A nanobody against mannose-6-phosphate isomerase

The surface of mannose-6-phosphate isomerase covered by this nanobody consisted of a loop, the strands on either side of it and a short neighbouring segment. It presented a mixture of aliphatic side chains, charged groups and exposed backbone. Nothing here was measured; all structures and outcomes were predicted.

Target sequence: MVILKTNLVDKIKEIDKPWSPVEIARVNDYVIRMALFDGEYHWHKHTNEDELFYVYKGSIVIQLKEQPDIILHEGEMAVVPRGIEHCPRALEPSYVLMFEPAVLKSKGD

Starting nanobody: QLQLVESGGGLVQAGGSMRLSCAASRNVGDYNLGWHRQAPGKQRELVAKILLDVTNYADSVKGRFTISRDNTKNTVYLQMNSLKVEDTAVYYCAAFDNSLLEWYWGQGTQVTVSS

Numbering runs sequentially along each chain and follows no antibody scheme. On the target, the loop ran from L64 to D69, flanked by strand residues V61, Q63, I70, I71 and H73, with R89 and L91 nearby. Each candidate was made from the best design so far, called the reference, and compared with it.

The first candidate carried D30F in the nanobody's CDR1, where the aspartate had no lasting contact with the target. The edit left the predicted hold looser than that of the starting design. No reliable binding pose emerged, so the contacts offered no explanation, and the edit was dropped.

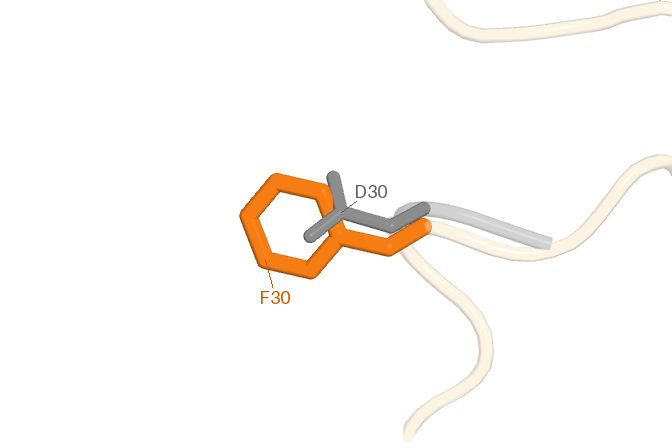
D30F, with the old side chain gray and the new one orange; target residues, blue in close-ups, are too distant to be drawn here. Dashes in these pictures mark polar contacts in a single prediction; some don't hold up in repeat predictions, and the text doesn't count them.

N32M + K49Y + N98H changed a residue in each CDR. Both asparagines had hydrogen-bonded to the backbone of target D69, and N32 also lay against P68. Binder K49 had bonded to the backbone of target L64 and Q67 and formed a salt bridge with D69. The computed effect was to weaken binding. The candidate could not be placed with confidence, plausibly because these polar anchors were gone, though no single edit could be blamed.

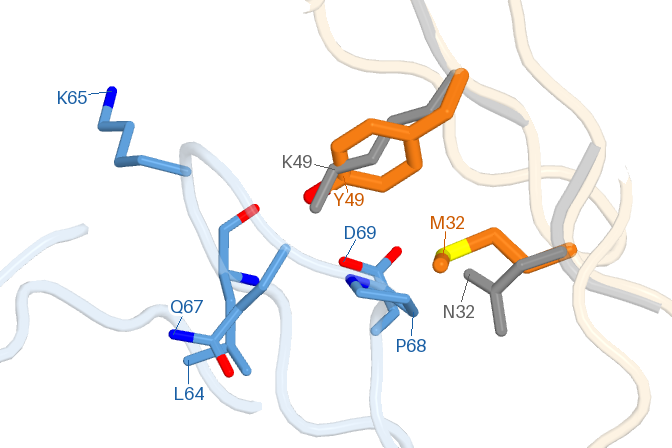
K49Y and N32M laid onto the earlier design's pose, with target L64, K65, Q67, P68 and D69.

D53F replaced a CDR2 aspartate that formed a salt bridge with target R89. Following this edit, the target was predicted to be bound better, and the candidate became the reference. F53 rested against R89 and L91, and a close approach of like charges, binder K62 and target K65, disappeared. An exposed salt bridge often gains little over hydration of its partners, so a ring covering both the arginine and the leucine may have been worth more.

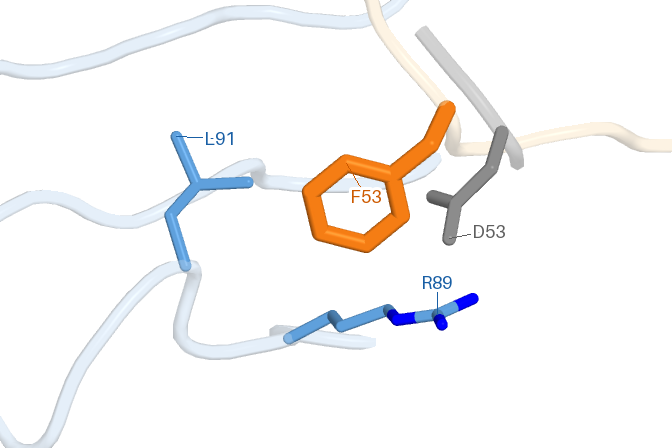
D53F with target R89 and L91.

D30E lengthened the unengaged CDR1 aspartate by a methylene group. In modelled binding the variant was improved, and E30 was carried forward with F53. The glutamate lay against target I71 and hydrogen-bonded to H73. The extra length apparently brought the same charge within reach of a partner.

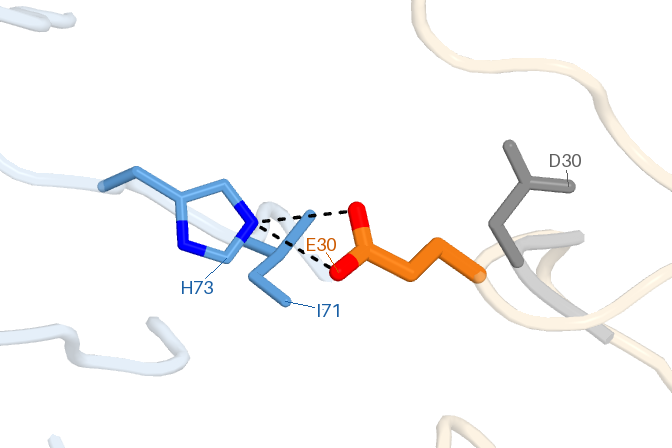
D30E with target I71 and H73.

N98L removed the CDR3 amide that bonded to the backbone of target D69. It left the expected grip looser than that of the reference. Leucine made contact with target I70, but its side chain cannot form hydrogen bonds, and the nonpolar contact seemed not to repay the loss.

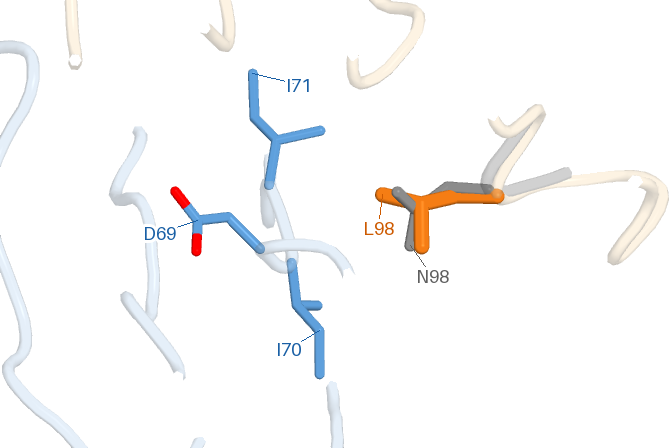
N98L with target D69, I70 and I71.

L51R exchanged a CDR2 leucine that sat among target V61, D69 and I71. Its predicted effect was to weaken binding greatly, and no dependable pose was found. Although D69 offered an opposite charge, confining a long, charged side chain between valine and isoleucine probably cost too much in space and lost hydration.

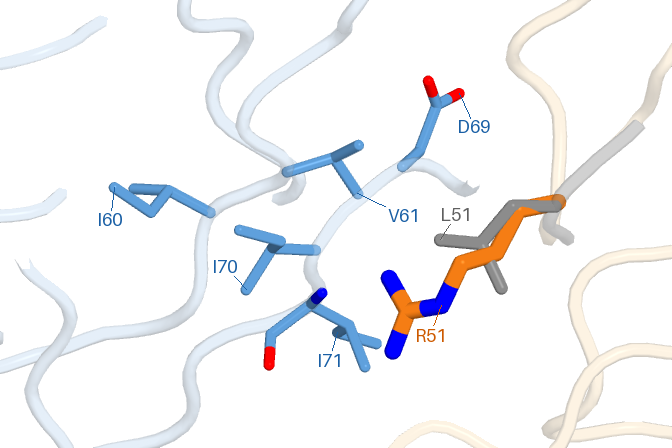
L51R laid onto the earlier design's pose, with target I60, V61, D69, I70 and I71.

V54L enlarged a CDR2 valine that touched target Q63 and R89. After the edit, the target was computed to be bound less well than by the reference. Leucine kept those contacts and reached V61, but binder N56 lost its hydrogen bond to Q63, and binder K49 no longer packed against D69. The added bulk may have unsettled its neighbours in this setting.

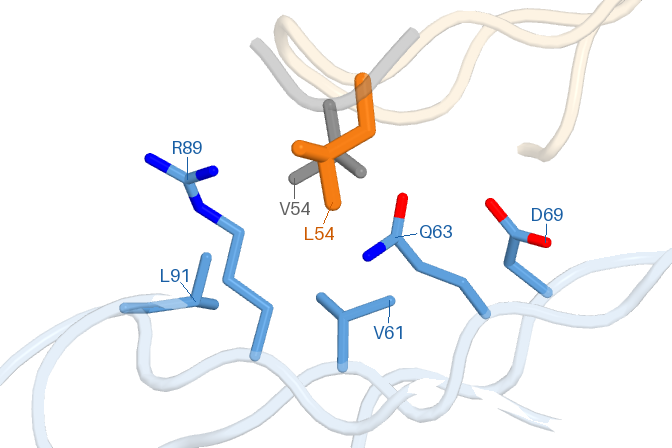
V54L with target V61, Q63, D69, R89 and L91.

E30L replaced the glutamate that touched target I71 and bonded to H73. In predicted binding the variant was severely impaired. Leucine found no stable contact, even with I71, which suggested that this position depended on a polar group able to reach H73.

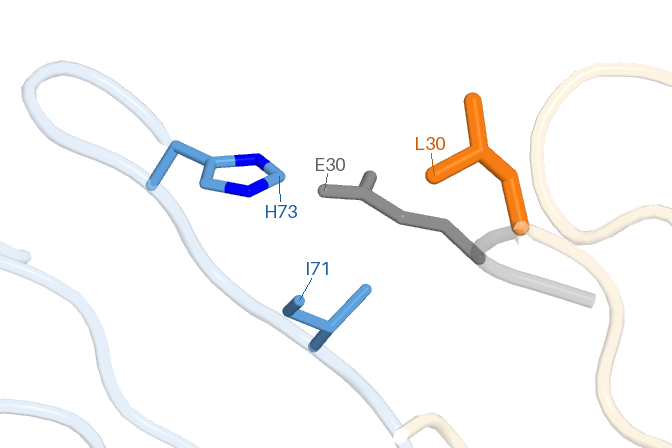
E30L with target I71 and H73.

L51W put tryptophan in place of the leucine lying on target V61, D69 and I71. This left the modelled hold far looser, with no trustworthy pose. Since a large hydrophobic residue fared badly here just as arginine had, limited room was a likely common cause.

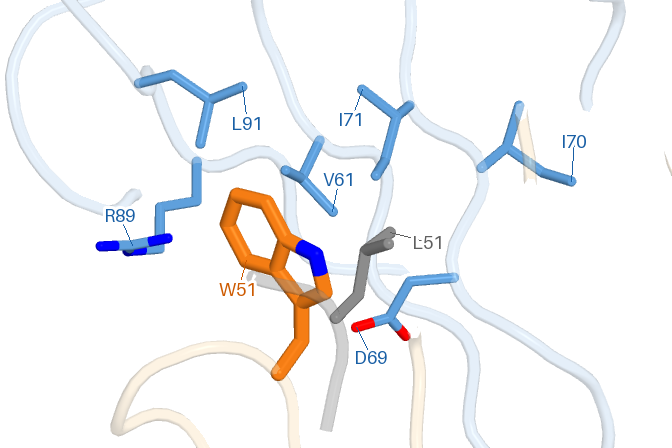
L51W with target V61, D69, I70, I71, R89 and L91.

N32Y altered the CDR1 asparagine that rested on target P68 and D69 and bonded to the D69 backbone. The edit was predicted to weaken binding. Tyrosine retained only the P68 contact, while binder L52 gained one with target I71. The ring was perhaps too large to sit close to D69.

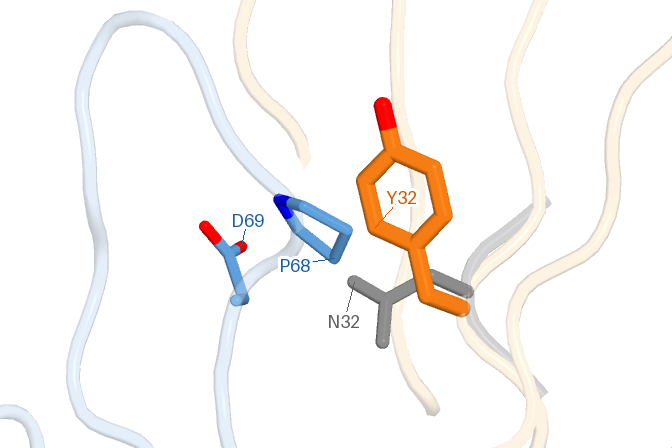
N32Y with target P68 and D69.

In T55K + F96W + N98Y, the original threonine had grazed target Q63, the phenylalanine had covered P68 and the asparagine had bonded to the D69 backbone. Following these edits, the target was expected to be bound worse than by the reference. K55 made no persistent contact, W96 stayed on P68, and Y98 touched P68 and I70 while bonding to the P68 backbone. Binder L52 again reached I71. Loss of the bond to D69 echoed N98L, but its share could not be separated from the other changes.

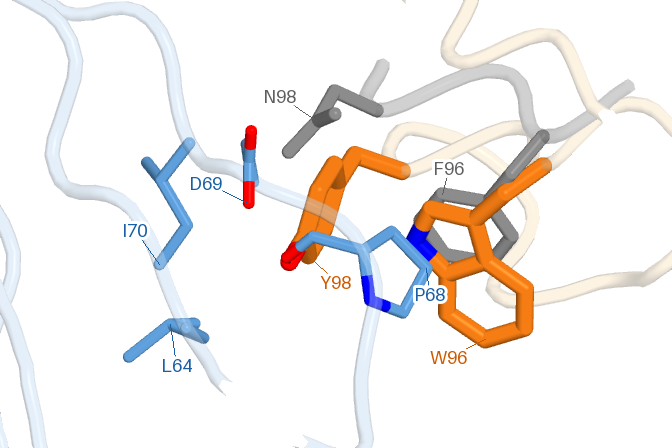
N98Y and F96W with target L64, P68, D69 and I70.

F53E returned an acid to the position where phenylalanine lay on target R89 and L91. Computed binding was impaired in this variant. Glutamate only brushed those residues, and new contacts of binder L52 with I71 and binder V54 with V61 did not compensate. Both acids had now ranked below phenylalanine, implying that covering this patch mattered more than matching its charge.

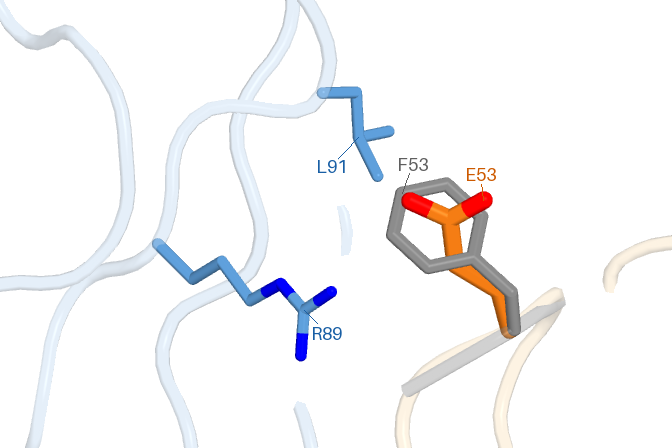
F53E with target R89 and L91.

V54Y substituted tyrosine for the valine against target Q63 and R89. It left the predicted hold much looser than that of the reference. Tyrosine gave up Q63 and settled on R89 and L91, while binder F53 lost contact with both. The adjacent rings appeared to compete for the same surface.

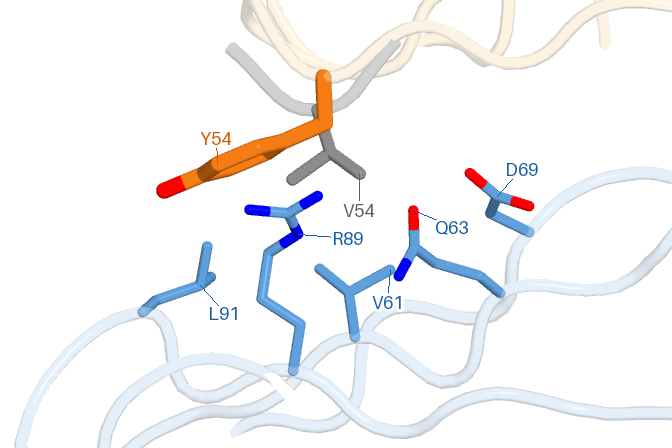
V54Y with target V61, Q63, D69, R89 and L91.

N32W + F53W + V54Y enlarged the asparagine on target P68 and D69, the phenylalanine on R89 and L91, and the valine on Q63 and R89. Together the edits weakened modelled binding sharply, and the complex had no well-defined arrangement. Crowding was plausible, given the result for V54Y alone, but the part played by either tryptophan remained unknown.

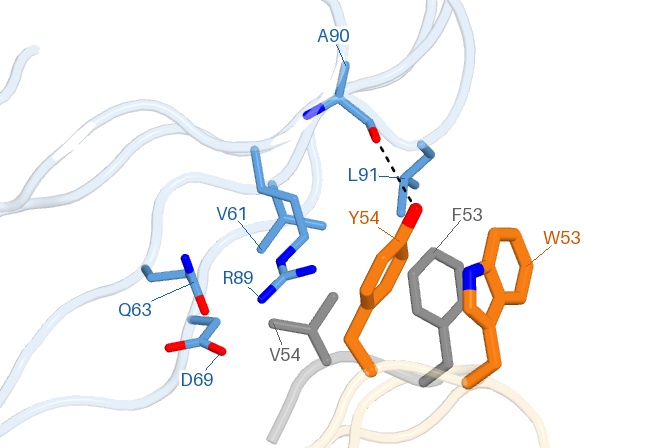
V54Y and F53W with target V61, Q63, D69, R89, A90 and L91.

L52F changed a CDR2 leucine in contact with target L91. With this edit, the target was predicted to be bound less well. Phenylalanine kept L91 and added I71, and binder V54 gained V61. The contacts did not explain the decline.

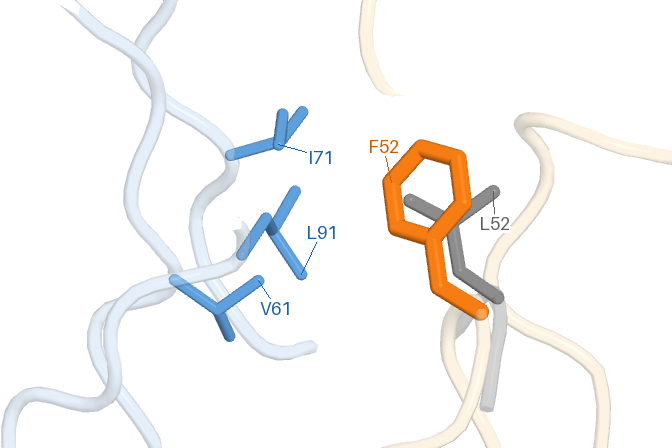
L52F with target V61, I71 and L91.

L52W + F53L + F96E replaced the leucine on target L91, the phenylalanine on R89 and L91, and the CDR3 phenylalanine on P68. The variant's expected binding was greatly impaired, and its position on the target was uncertain. Aromatic rings pair well with proline, so a carboxylate facing P68 may have been costly, although the CDR2 edits could also have contributed.

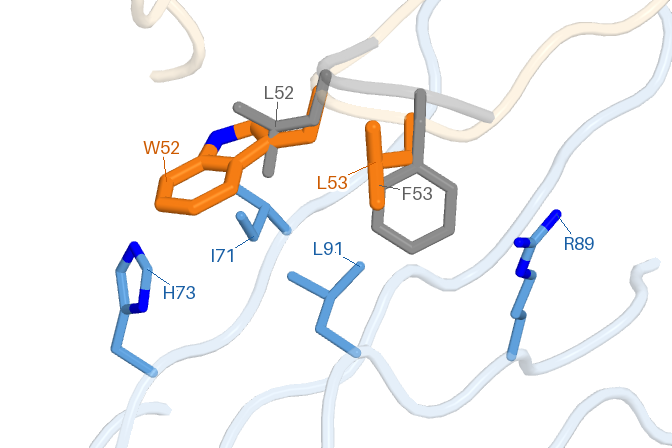
L52W and F53L with target I71, H73, R89 and L91.

In N32V + V54L + N56Y, binder N32 had touched target P68 and D69 and bonded to the D69 backbone, V54 had lain on Q63 and R89, and N56 had bonded to Q63. The combination left the predicted hold tighter, and it became the reference. V32 stayed against P68 and D69 without the hydrogen bond, L54 added V61, and Y56 lay along K65. Binder N98 gained contacts with I70 and I71 and a bond to the I71 backbone, whereas K49 lost its packing on D69 and F53 its contact with L91. V54L alone had been unfavourable, so one or both of its companions mattered. Possibly tyrosine, resting on the lysine's aliphatic stem, had no need of the Q63 bond that L54 had earlier disturbed.

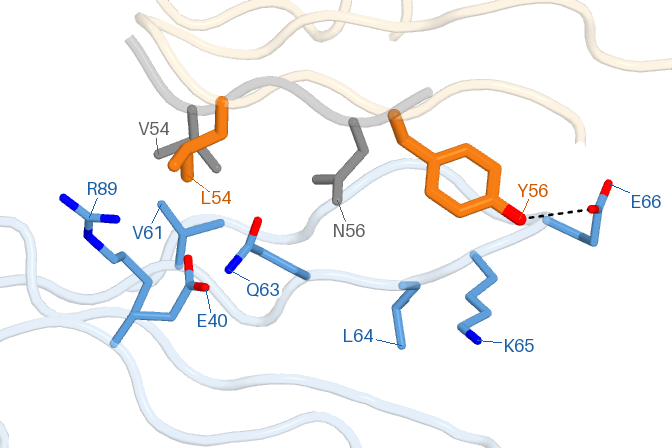
V54L and N56Y with target E40, V61, Q63, L64, K65, E66 and R89.

F96R exchanged the CDR3 ring lying on target P68 for arginine. The computed effect was a large weakening of binding, and the reference was kept. No credible pose remained to inspect, but a charged, flexible side chain was probably a poor substitute for a flat nonpolar face against proline.

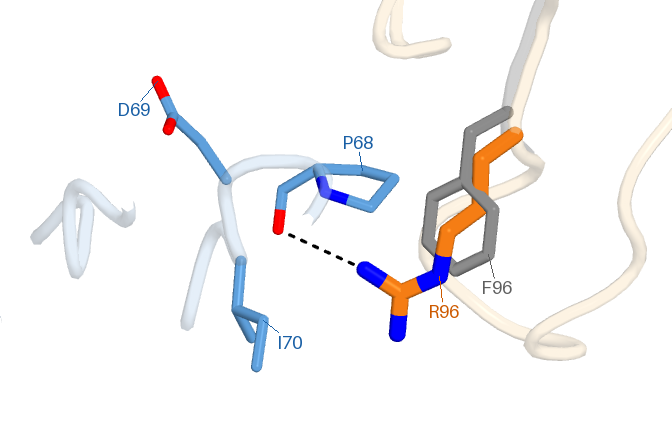
F96R with target P68, D69 and I70.

The best design overall carried D30E + N32V + D53F + V54L + N56Y. It ranked far above the start in predicted binding, and its interface was modelled with moderate confidence.

Final nanobody: QLQLVESGGGLVQAGGSMRLSCAASRNVGEYVLGWHRQAPGKQRELVAKILLFLTYYADSVKGRFTISRDNTKNTVYLQMNSLKVEDTAVYYCAAFDNSLLEWYWGQGTQVTVSS

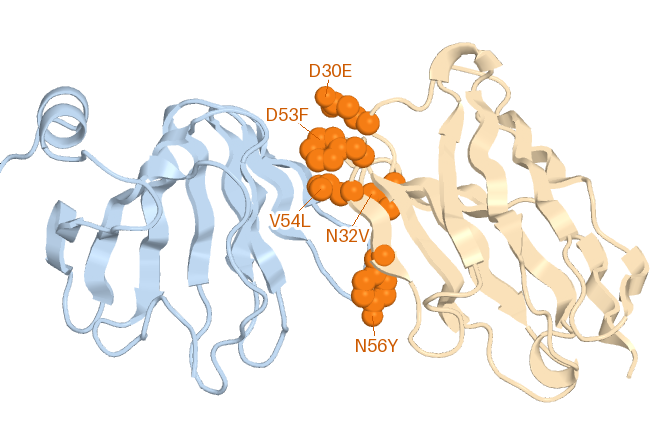
The whole final complex, with the target pale blue, the binder pale orange and the side chains that differ from the start as orange spheres.

The predictions favoured a binder that covered the target's nonpolar patches while hydrogen-bonding to its exposed backbone. Target P68 was met by the aromatic F96 and W103 and by a compact residue at binder position 32. Binder K49 bonded to the backbone of L64, K65 and Q67 and paired with D69, though it was never edited alone, and the amide of binder N98 engaged the backbone of D69 and I71. Along the strands, the preferred binder residues were leucine at 51 against V61, leucine at 52 against L91, phenylalanine at 53 against R89, and a glutamate at 30 long enough to reach H73. Position 54 suited a modest aliphatic side chain, with leucine favoured only in the company of V32 and Y56.

The predictions disfavoured arginine at 51 or 96, acids at 53, nonpolar residues at 30, loss of the asparagine at 98, and aromatic bulk at 32, 51, 52 or 54. Added contacts were a poor guide on their own, since a larger side chain could gain a partner while costing its neighbours theirs.